The target was a YgiT-type zinc finger domain-containing protein from an unclassified member of the Spirochaetota, and the sequence used may be just one domain of it. The binding site spanned its N-terminal segment, its cysteine-bearing loops, and neighbouring strands and helix. The binder was an antibody Fv, made of heavy-chain and light-chain variable domains.

Target sequence: MNIKQCPLCHNEVILGTALFSAELGEGVLIVKNVPATICPVCGEKWFDHETMIKLEAVADNARSRHALIEVVAFDAA

Starting design: VH: EVQLVESGGGLVQPGGSLRLSCAASGFTYFSQSQSWVRQAPGKGLEWVSVIQDVINTHYADSVKGRFTISRHNSKNTLYLQMNSLRAEDTAVYYCARPDLDGEVWGQGTTVTVSS VL: DIVMTQSPSFLSASVGDRVTITCRASQGIYKALAWYQQKPGKAPKLLIYAADKLKSGVPSRFSGSGSGTEFTLTISSLQPEDFATYYCQQTGNTPSLTFGQGTKLEIK

Predicted structure:
């Protein structure tokens, strides 16, 4: 991801980690330490395509197991 | 090309319910914030709701307690559940999402609340 | 919530004129401001984001400036297709993303 300035507010962005959450129907997934581009002023976060592919796979797996609450760390590998 | 398409609008009686959908395609990044904006006939744009994550959802005072925003990330779809509808909720409803080149908007779906 | 106030509410101008529309935020938003154009029966169209960044495909006669609480949209030479209603929106104080009341630009 090569964003230098926030598309919404023009401030410089930072690279960091964030929480990702998704509804699983009857349950909730939380993924910690997800790589993200963050605007420190407006708080907007962006996840790139590769990261979203991994997050969607985690969510689909948790959904297929009918998880009610699942909290995991992001696997960058 | 990035695209948002709203659906689910229609004619409904006061006190009724509708669920709006917003299907996204062509996006290569996932921005955290996704929102609904409405415009009553002959009126200006009014922000309605935003979702940032499962627990960070926010609403305009005029809809708080009656509307619920949600999304399904795998389906690339944003939802607005509208309950206890009133005549003043009559509007064209748009979804919007940030992209690298500013915000992208859908074409809108019309909700009419009338006896 | 941040209140966005546009001026003027109505503007009458001729093709070729330079027009300026202003927007004031009730508190500082740095450059987190967007400008939209809307024609009757159409969805709003983003013109400017981040106060002064031109959206792809928008004609260069449109420009934005400002920071903090005061912002302007300028059309350097008005064209027939520019007669529309214009809105500013603050984008920096999530969760509320409030709009100005609108400026209707009419042909003189």
């Amino acid at each position: 991801m090569n964003i230098k300035q926030c598309p919404l507010c023009h401030n410089e962005v930072i690279l960091g980690t964030a929480l990702f959450s998704a509804e699983l129907g009857e349950g909730v997934l939380i993924v910690k330490n997800v790589p993200a581009t963050i605007c420190p002023v407006c708080g907007e976060k962006w996840f790139d395509h590769e990261t979203m592919i991994k997050l969607e796979a985690v969510a689909d797996n948790a959904r297929s197991r009918h998880a009610l609450i699942e909290v995991v760390a992001f696997d960058a590998a | 090309e990035v695209q948002l398409v709203e659906s689910g609008g229609g004619l409904v009686q006061p006190g009724g319910s509708l669920r709006l959908s917003c299907a996204a395609s062509g996006f290569t990044y996932f921005s955290q914030s996704q929102s609904w904006v409405r415009q009553a006939p002959g009126k200006g744009l009014e922000w309605v709701s935003v979702i940032q994550d499962v627990i960070n959802t926010h609403y305009a005072d005029s809809v708080k307690g009656r509307f619920t925003i949600s999304r399904h990330n795998s389906k690339n779809t944003l939802y607005l559940q509208m309950n206890s509808l009133r005549a003043e909720d009559t509007a064209v409803y748009y979804c919007a999402r940030p992209d690298l080149d500013g915000e992208v908007w859908g074409q809108g779906t019309t909700v009419t609340v009338s006896s | 919530d941040i209140v966005m106030t546009q001026s003027p509410s109505f503007l009458s101008a001729s093709v070729g004129d330079r027009v300026t529309i202003t927007c004031r935020a009730s508190q500082g938003i740095y450059k987190a401001l967007a400008w939209y154009q809307q024609k009757p029966g159409k969805a709003p169209k983003l013109l400017i984001y981040a106060a002064d960044k031109l959206k792809s495909g928008v004609p260069s006669r449109f420009s934005g400036s400002g920071s903090g609480t005061e912002f302007t949209l300028t059309i350097s030479s008005l064209q027939p297709e520019d007669f529309a209603t214009y809105y500013c929106q603050q984008t920096g104080n999530t969760p509320s993303l409030t709009f100005g009341q609108g400026t209707k630009l009419e042909i003189k």

Positions are numbered sequentially along each chain, not by an antibody convention. Nothing was measured at the bench: every structure and binding effect here was a computational prediction.

In the starting model, heavy-chain CDR-H1 ran alongside target residues E44 to D48, CDR-H2 met target S21 to E23, and the light chain covered the target loop around C9 and H10. Each round made one mutation in the parent, the best design up to that point.

## Round 1: light-chain position 53

The light-chain mutation was K to N at position 53, in CDR-L2, where the lysine lay against target H10 and hydrogen-bonded to it. When it was introduced, the predicted complex was about as tight as before, so the parent stayed. N53 made the same contacts, and light-chain Y30 added a hydrogen bond to target N11. A neutral polar side chain apparently served H10 as well as a charged one.

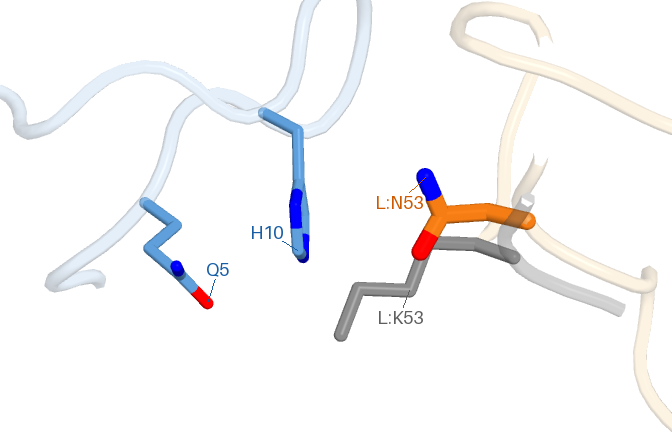
Light-chain K to N at position 53 near target Q5 and H10, with the old side chain gray, the new one orange and target residues blue. These views use one predicted model apiece and draw its polar contacts as dashes; only those that persist from model to model count as bonds in the text.

## Round 2: heavy-chain position 101

Heavy-chain D101, in CDR-H3, had no consistent contact with the target and was mutated to E. The variant's predicted affinity came out ahead, and it became the parent. E101 only grazed target P7, but heavy-chain Y29 now packed against target W46, and light-chain Y30 against target V41. The longer acidic side chain may have helped indirectly, by adjusting how the loops sat.

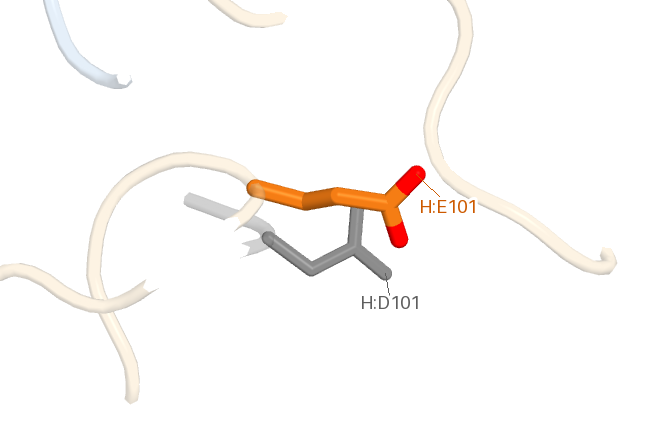
Heavy-chain D to E at position 101, with no target residue near enough to draw.

## Round 3: heavy-chain position 28

In heavy-chain CDR-H1, T to A at position 28 replaced a residue that brushed target D48 and H49. With alanine swapped in, the design was predicted to bind much like the parent, which was retained. A28 brushed the same residues, suggesting that threonine's hydroxyl and branching contributed little.

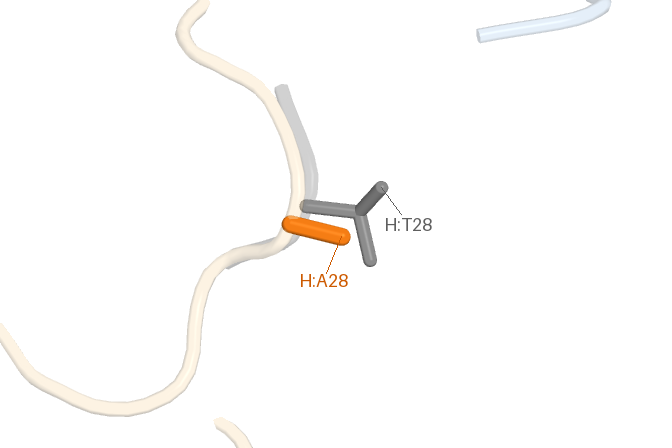
Heavy-chain T to A at position 28, with no target residue within drawing range.

## Round 4: light-chain position 30

Light-chain Y30, in CDR-L1, rested on target V41 and was mutated to H. With this mutation, the modelled complex was neither clearly tighter nor weaker, and the parent stood. H30 also rested on V41, so a smaller, more polar ring seemed sufficient to cover the valine.

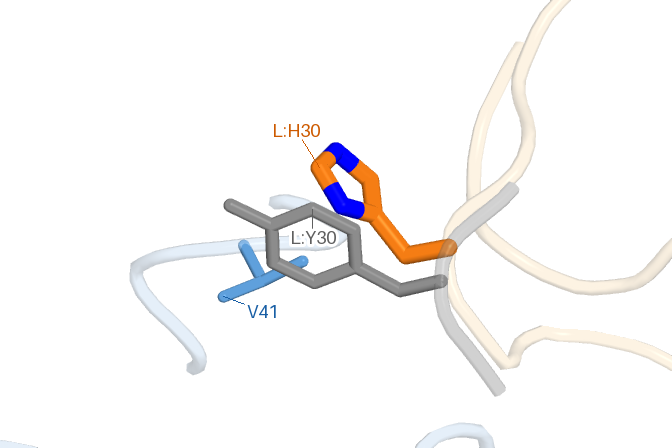
Light-chain Y to H at position 30, beside target V41.

## Round 5: light-chain position 31

Next came light-chain K to I at position 31, where the CDR-L1 lysine made glancing contact with target L8 and C9. Predicted affinity fell behind the parent's, and the mutation was dropped. I31 packed against C9, so closer contact did not explain the result. A rigid, branched hydrocarbon may have suited this spot less than a flexible, charged side chain.

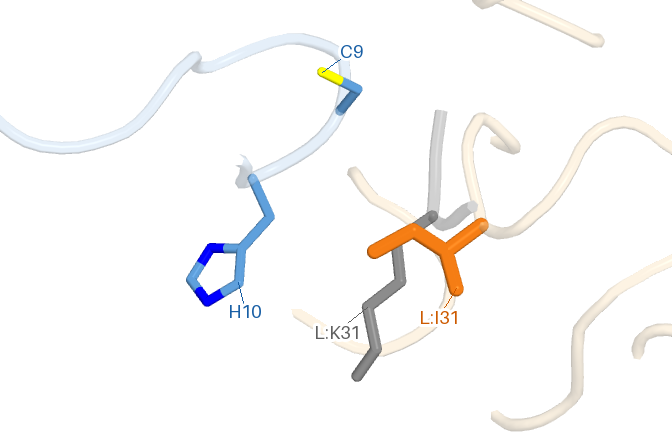
Light-chain K to I at position 31, with target C9 and H10.

## Round 6: light-chain position 91

Light-chain T91, in CDR-L3, only skimmed target L8 and was mutated to Y. The swap gave a weaker predicted binder and was not kept. Y91 packed against L8 and hydrogen-bonded to its backbone, while light-chain Y49 gained contact with target P7. However, light-chain A50 lost its packing on target H10, and heavy-chain Y29 its packing on target W46. Accommodating the large ring may have shifted the surrounding interface.

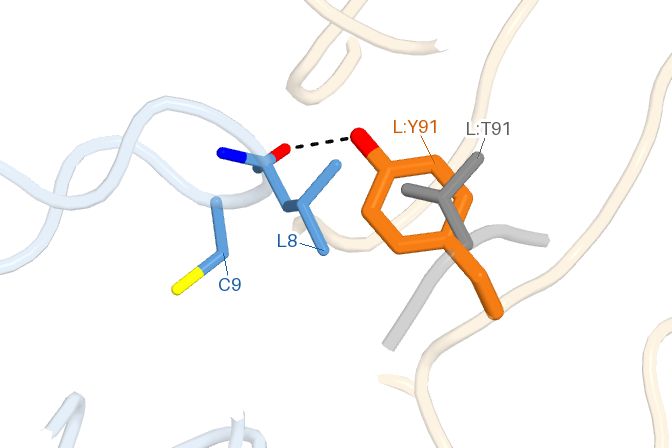
Light-chain T to Y at position 91, with target L8 and C9.

## Round 7: light-chain position 92

The light-chain mutation G to L at position 92 added a side chain where CDR-L3 just reached target C42. Once it was introduced, the computed binding was essentially no different, and the parent remained. L92 packed against C42, light-chain A32 met target C9, and light-chain T91 gained packing and a backbone hydrogen bond at target L8. Heavy-chain Y29 lost contact with target W46, so gains and losses may have cancelled.

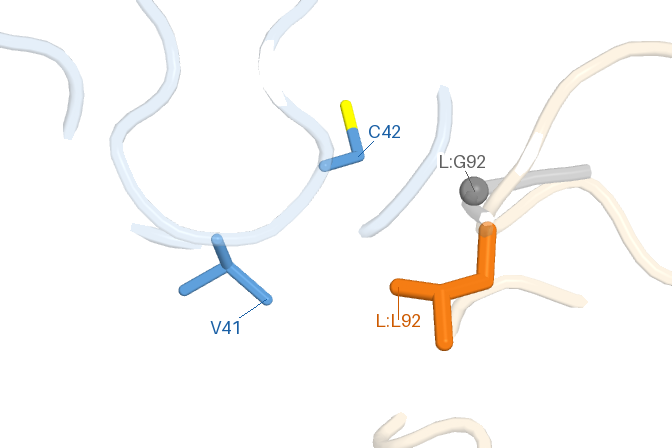
Light-chain G to L at position 92, near target V41 and C42.

## Round 8: heavy-chain position 30

Heavy-chain F30, in CDR-H1, packed against target F47 and M52 and shared a backbone hydrogen bond with F47. It was mutated to N. The variant trailed the parent in predicted affinity and was set aside.

N30 kept the backbone bond and the M52 contact but no longer packed on F47, although heavy-chain Q32 now did. Heavy-chain Y29 also lost contact with target D48. A small polar amide was probably a poor substitute for an aromatic ring on this hydrophobic patch.

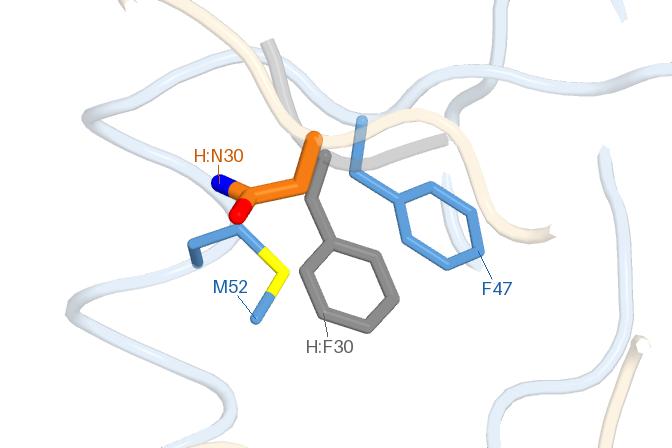
Heavy-chain F to N at position 30, with target F47 and M52.

## Round 9: heavy-chain position 101

Heavy-chain E to L at position 101 replaced the glutamate that grazed target P7. With leucine swapped in, the design was predicted to bind far more weakly, so E101 stayed.

L101 grazed P7 too, and the losses lay in CDR-H1. Heavy-chain Y29 gave up its hydrogen bond to target N2 and its packing on target I3, and heavy-chain S31 left target W46. Since D, E and L all made little direct contact, an acidic group here plausibly supported the binder's loop arrangement, with glutamate's length fitting best.

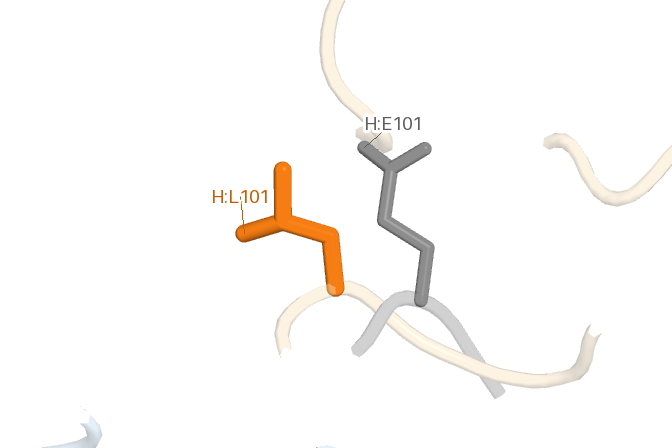
Heavy-chain E to L at position 101, with no target residue close enough to show.

## Round 10: light-chain position 30

Light-chain Y to F at position 30 removed the hydroxyl from the ring lying on target V41. When it was introduced, the predicted complex was about equally tight, and the parent was unchanged. F30 kept the V41 contact. With Y, H and F performing alike, a flat ring seemed to be enough, whatever its polar groups.

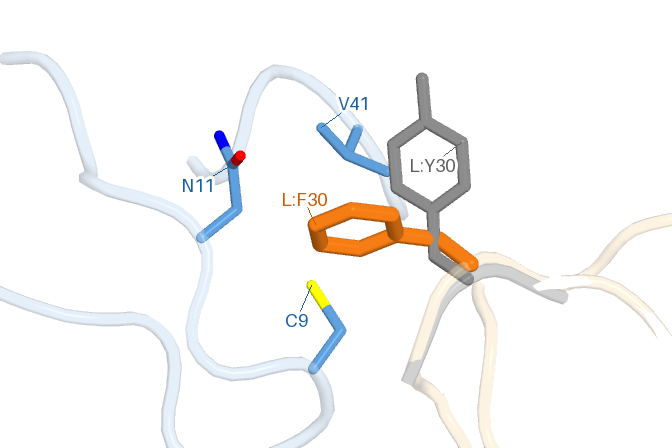
Light-chain Y to F at position 30, with target C9, N11 and V41.

## Round 11: heavy-chain position 29

Heavy-chain Y29, in CDR-H1, packed against target M1, I3, W46 and D48 and hydrogen-bonded to the backbone of target N2. It was mutated to F. Set against the parent, the variant's predicted affinity came out behind, and tyrosine was retained.

F29 still met M1, W46 and D48 but lost the I3 contact and the hydrogen bond. New light-chain contacts with target P7, C9 and H10 did not compensate. The hydroxyl probably anchored this ring to the target's N-terminal segment.

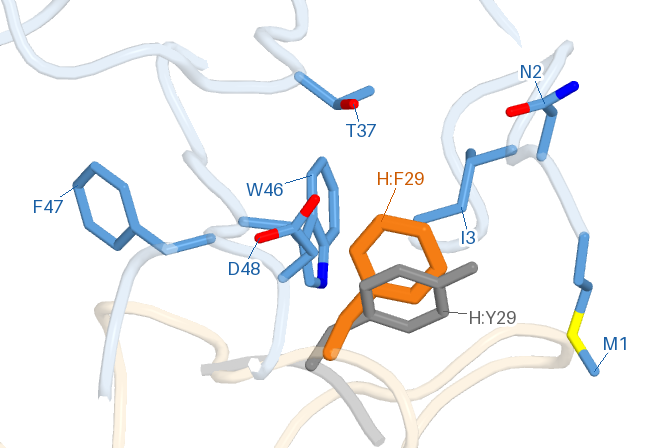
Heavy-chain Y to F at position 29, among target residues including M1, N2, I3, W46 and D48.

## Round 12: heavy-chain position 29

Heavy-chain Y to L at position 29 replaced the same tyrosine, which bridged the target's N-terminus and its W46 and D48. Swapping in leucine gave a weaker predicted binder, and the parent stayed. L29 reached only W46 and D48, while heavy-chain L100 lost target I3 and light-chain Y30 lost target V41. Like phenylalanine, leucine could not hydrogen-bond to N2, and it apparently lacked the reach for M1 as well.

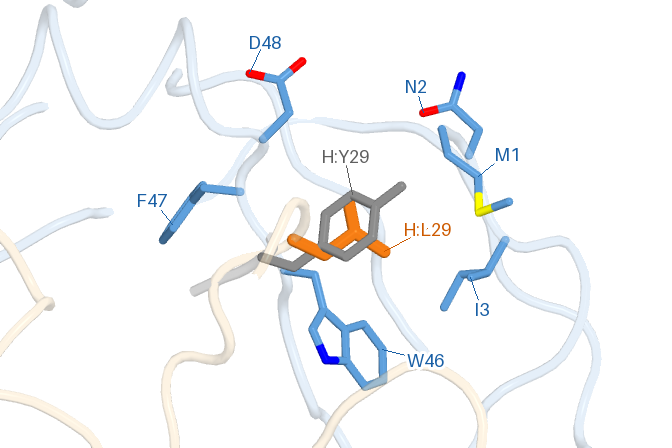
Heavy-chain Y to L at position 29, with target M1, N2, I3, W46, F47 and D48.

## Round 13: heavy-chain position 53

Heavy-chain D53, in CDR-H2, lightly touched target S21 and was mutated to Y. With this mutation in place, the modelled complex was far weaker, and it was not carried forward. Y53 packed against target F20 and F47, but heavy-chain V54 lost target E23 and heavy-chain Y29 lost target W46. Although aromatic partners usually suit tyrosine, its bulk may have forced the binder into a poorer position.

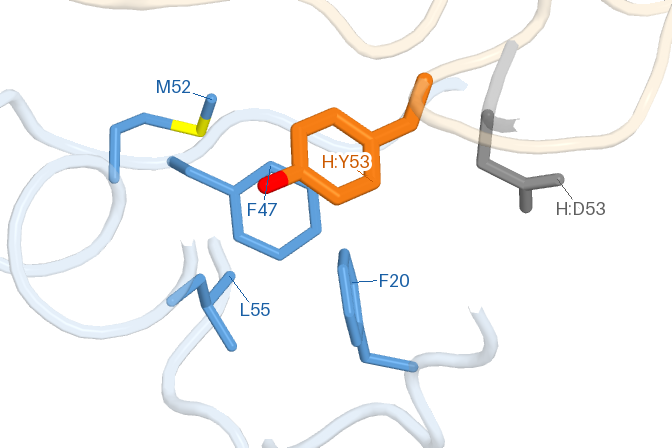
Heavy-chain D to Y at position 53 near target F20, F47, M52 and L55, with the old binder overlaid on the new pose.

## Round 14: heavy-chain position 33

Heavy-chain S33, in CDR-H1, hydrogen-bonded to target E44 through both its backbone and its side chain. It was mutated to W. The variant's expected affinity was below the parent's, so serine stayed. W33 kept the backbone bond and spread across target C42, G43 and E44, with further packing appearing elsewhere. That added surface apparently could not replace the hydroxyl's bond to the glutamate.

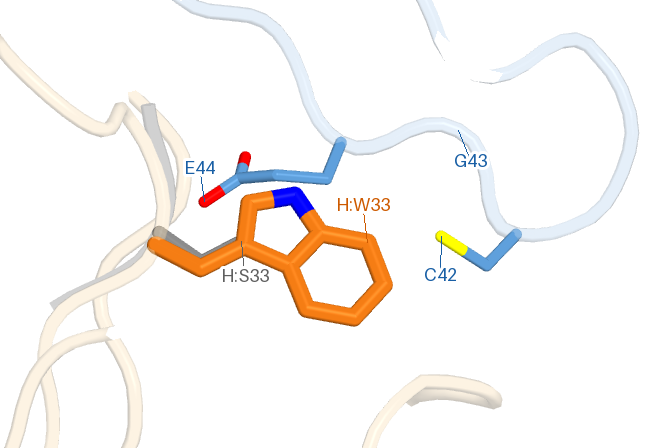
Heavy-chain S to W at position 33, with target C42, G43 and E44.

## Round 15: heavy-chain position 33

Heavy-chain S to K at position 33 put a positive charge in place of the serine bonded to target E44. With lysine swapped in, predicted binding weakened, and the parent was kept. K33 retained only the backbone bond and formed no salt bridge. As with tryptophan, the likely cost was losing a short, well-placed donor; opposite charges also need suitable geometry to pair.

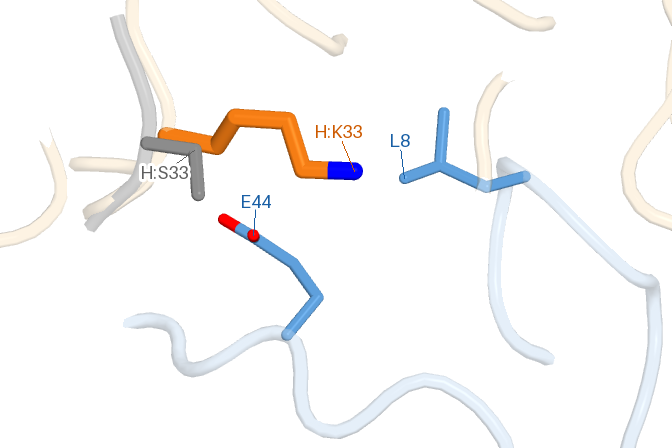
Heavy-chain S to K at position 33, with target L8 and E44.

## Round 16: heavy-chain position 100

Heavy-chain L100, in CDR-H3, packed against target I3 and was mutated to Y. When tyrosine was introduced, the predicted complex loosened, and the mutation was discarded. Y100 touched target M1 as well as I3. Some contacts appeared elsewhere, but heavy-chain S74 lost target E56 and light-chain Y30 lost target V41. The larger ring may have tilted the binder where leucine had fitted comfortably.

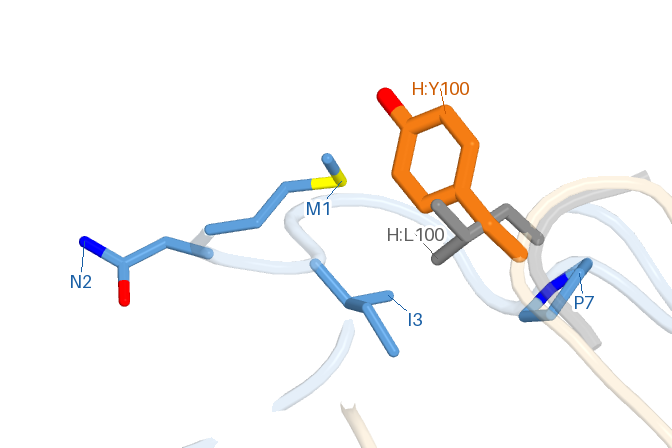
Heavy-chain L to Y at position 100, with target M1, N2, I3 and P7.

## Round 17: heavy-chain position 57

Heavy-chain T57, in CDR-H2, made no lasting contact with the target and was mutated to K. The variant surpassed the parent in predicted affinity and replaced it.

K57 formed a salt bridge with target E23. In the heavy-chain framework, H72 also gained packing on target R63, and S74 a hydrogen bond to target D60. Lysine's length and charge probably let it reach an acidic partner that threonine could not, while preserving the existing interface.

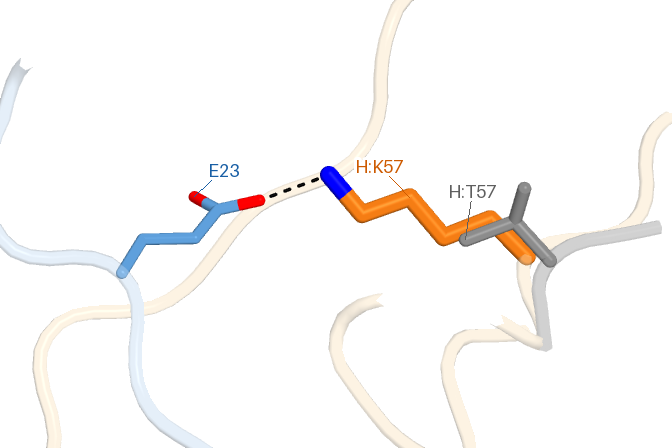
Heavy-chain T to K at position 57, beside target E23.

## Round 18: light-chain position 93

Light-chain N93, in CDR-L3, packed against target G43 and E44, hydrogen-bonded to E44, and shared a backbone hydrogen bond with target C42. It was mutated to G. With glycine swapped in, the design was predicted to bind about like the parent, which was kept. G93 had no consistent target contact, and the only gain was light-chain A32 against target C9. The contacts did not explain why so much could be lost at so little cost.

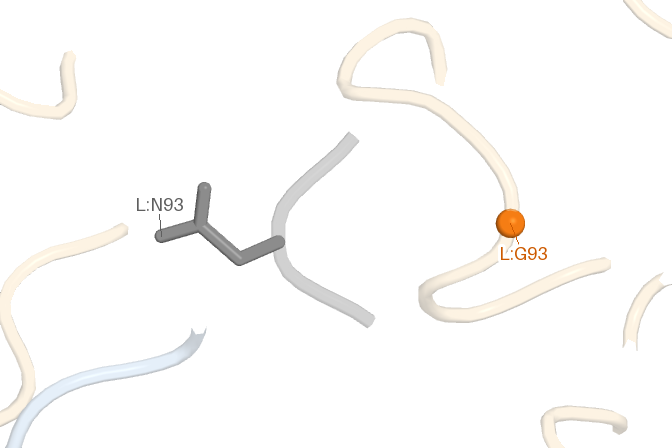
Light-chain N to G at position 93, with the old binder overlaid on the new pose and no target residue near enough to draw.

## The resulting design

The best design carried two heavy-chain mutations, D to E at position 101 and T to K at position 57. It was predicted to bind far better than the starting design, with a confidently modelled interface.

Final design: VH: EVQLVESGGGLVQPGGSLRLSCAASGFTYFSQSQSWVRQAPGKGLEWVSVIQDVINKHYADSVKGRFTISRHNSKNTLYLQMNSLRAEDTAVYYCARPDLEGEVWGQGTTVTVSS VL: DIVMTQSPSFLSASVGDRVTITCRASQGIYKALAWYQQKPGKAPKLLIYAADKLKSGVPSRFSGSGSGTEFTLTISSLQPEDFATYYCQQTGNTPSLTFGQGTKLEIK

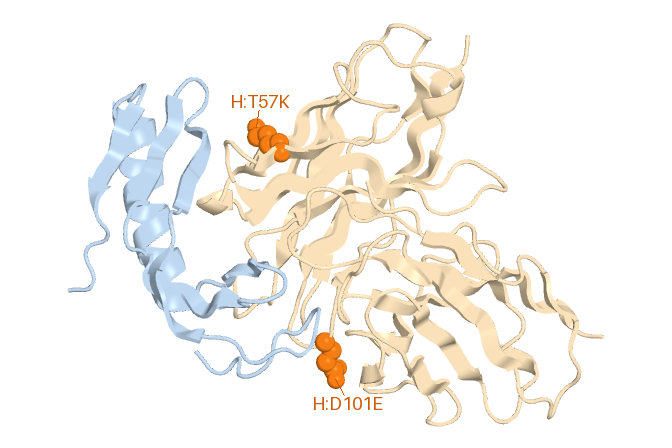
The whole final complex, with the target pale blue, the binder pale orange and the side chains that differ from the start as orange spheres.

## What the predictions favored

The predictions favored a heavy-chain CDR-H1 that paired its backbone with the target stretch from E44 to H49 and carried three particular side chains. These were tyrosine at 29 to reach the backbone of target N2, a hydrophobic ring at 30 against target F47 and M52, and serine at 33 to hydrogen-bond with target E44. Elsewhere on the heavy chain, they favored lysine at 57 opposite target E23, leucine at 100 against target I3, and glutamate at 101 despite its minimal contact.

Heavy-chain position 28 and light-chain positions 30, 53, 92 and 93 tolerated the substitutions tried, without clear gain. The predictions disfavored bulky aromatics at heavy-chain 33, 53 and 100 and light-chain 91, and aliphatic replacements for the charged residues at heavy-chain 101 and light-chain 31. Extra packing alone was a poor guide: the modelled target preferred well-placed polar groups and side chains sized to leave the neighbouring contacts intact.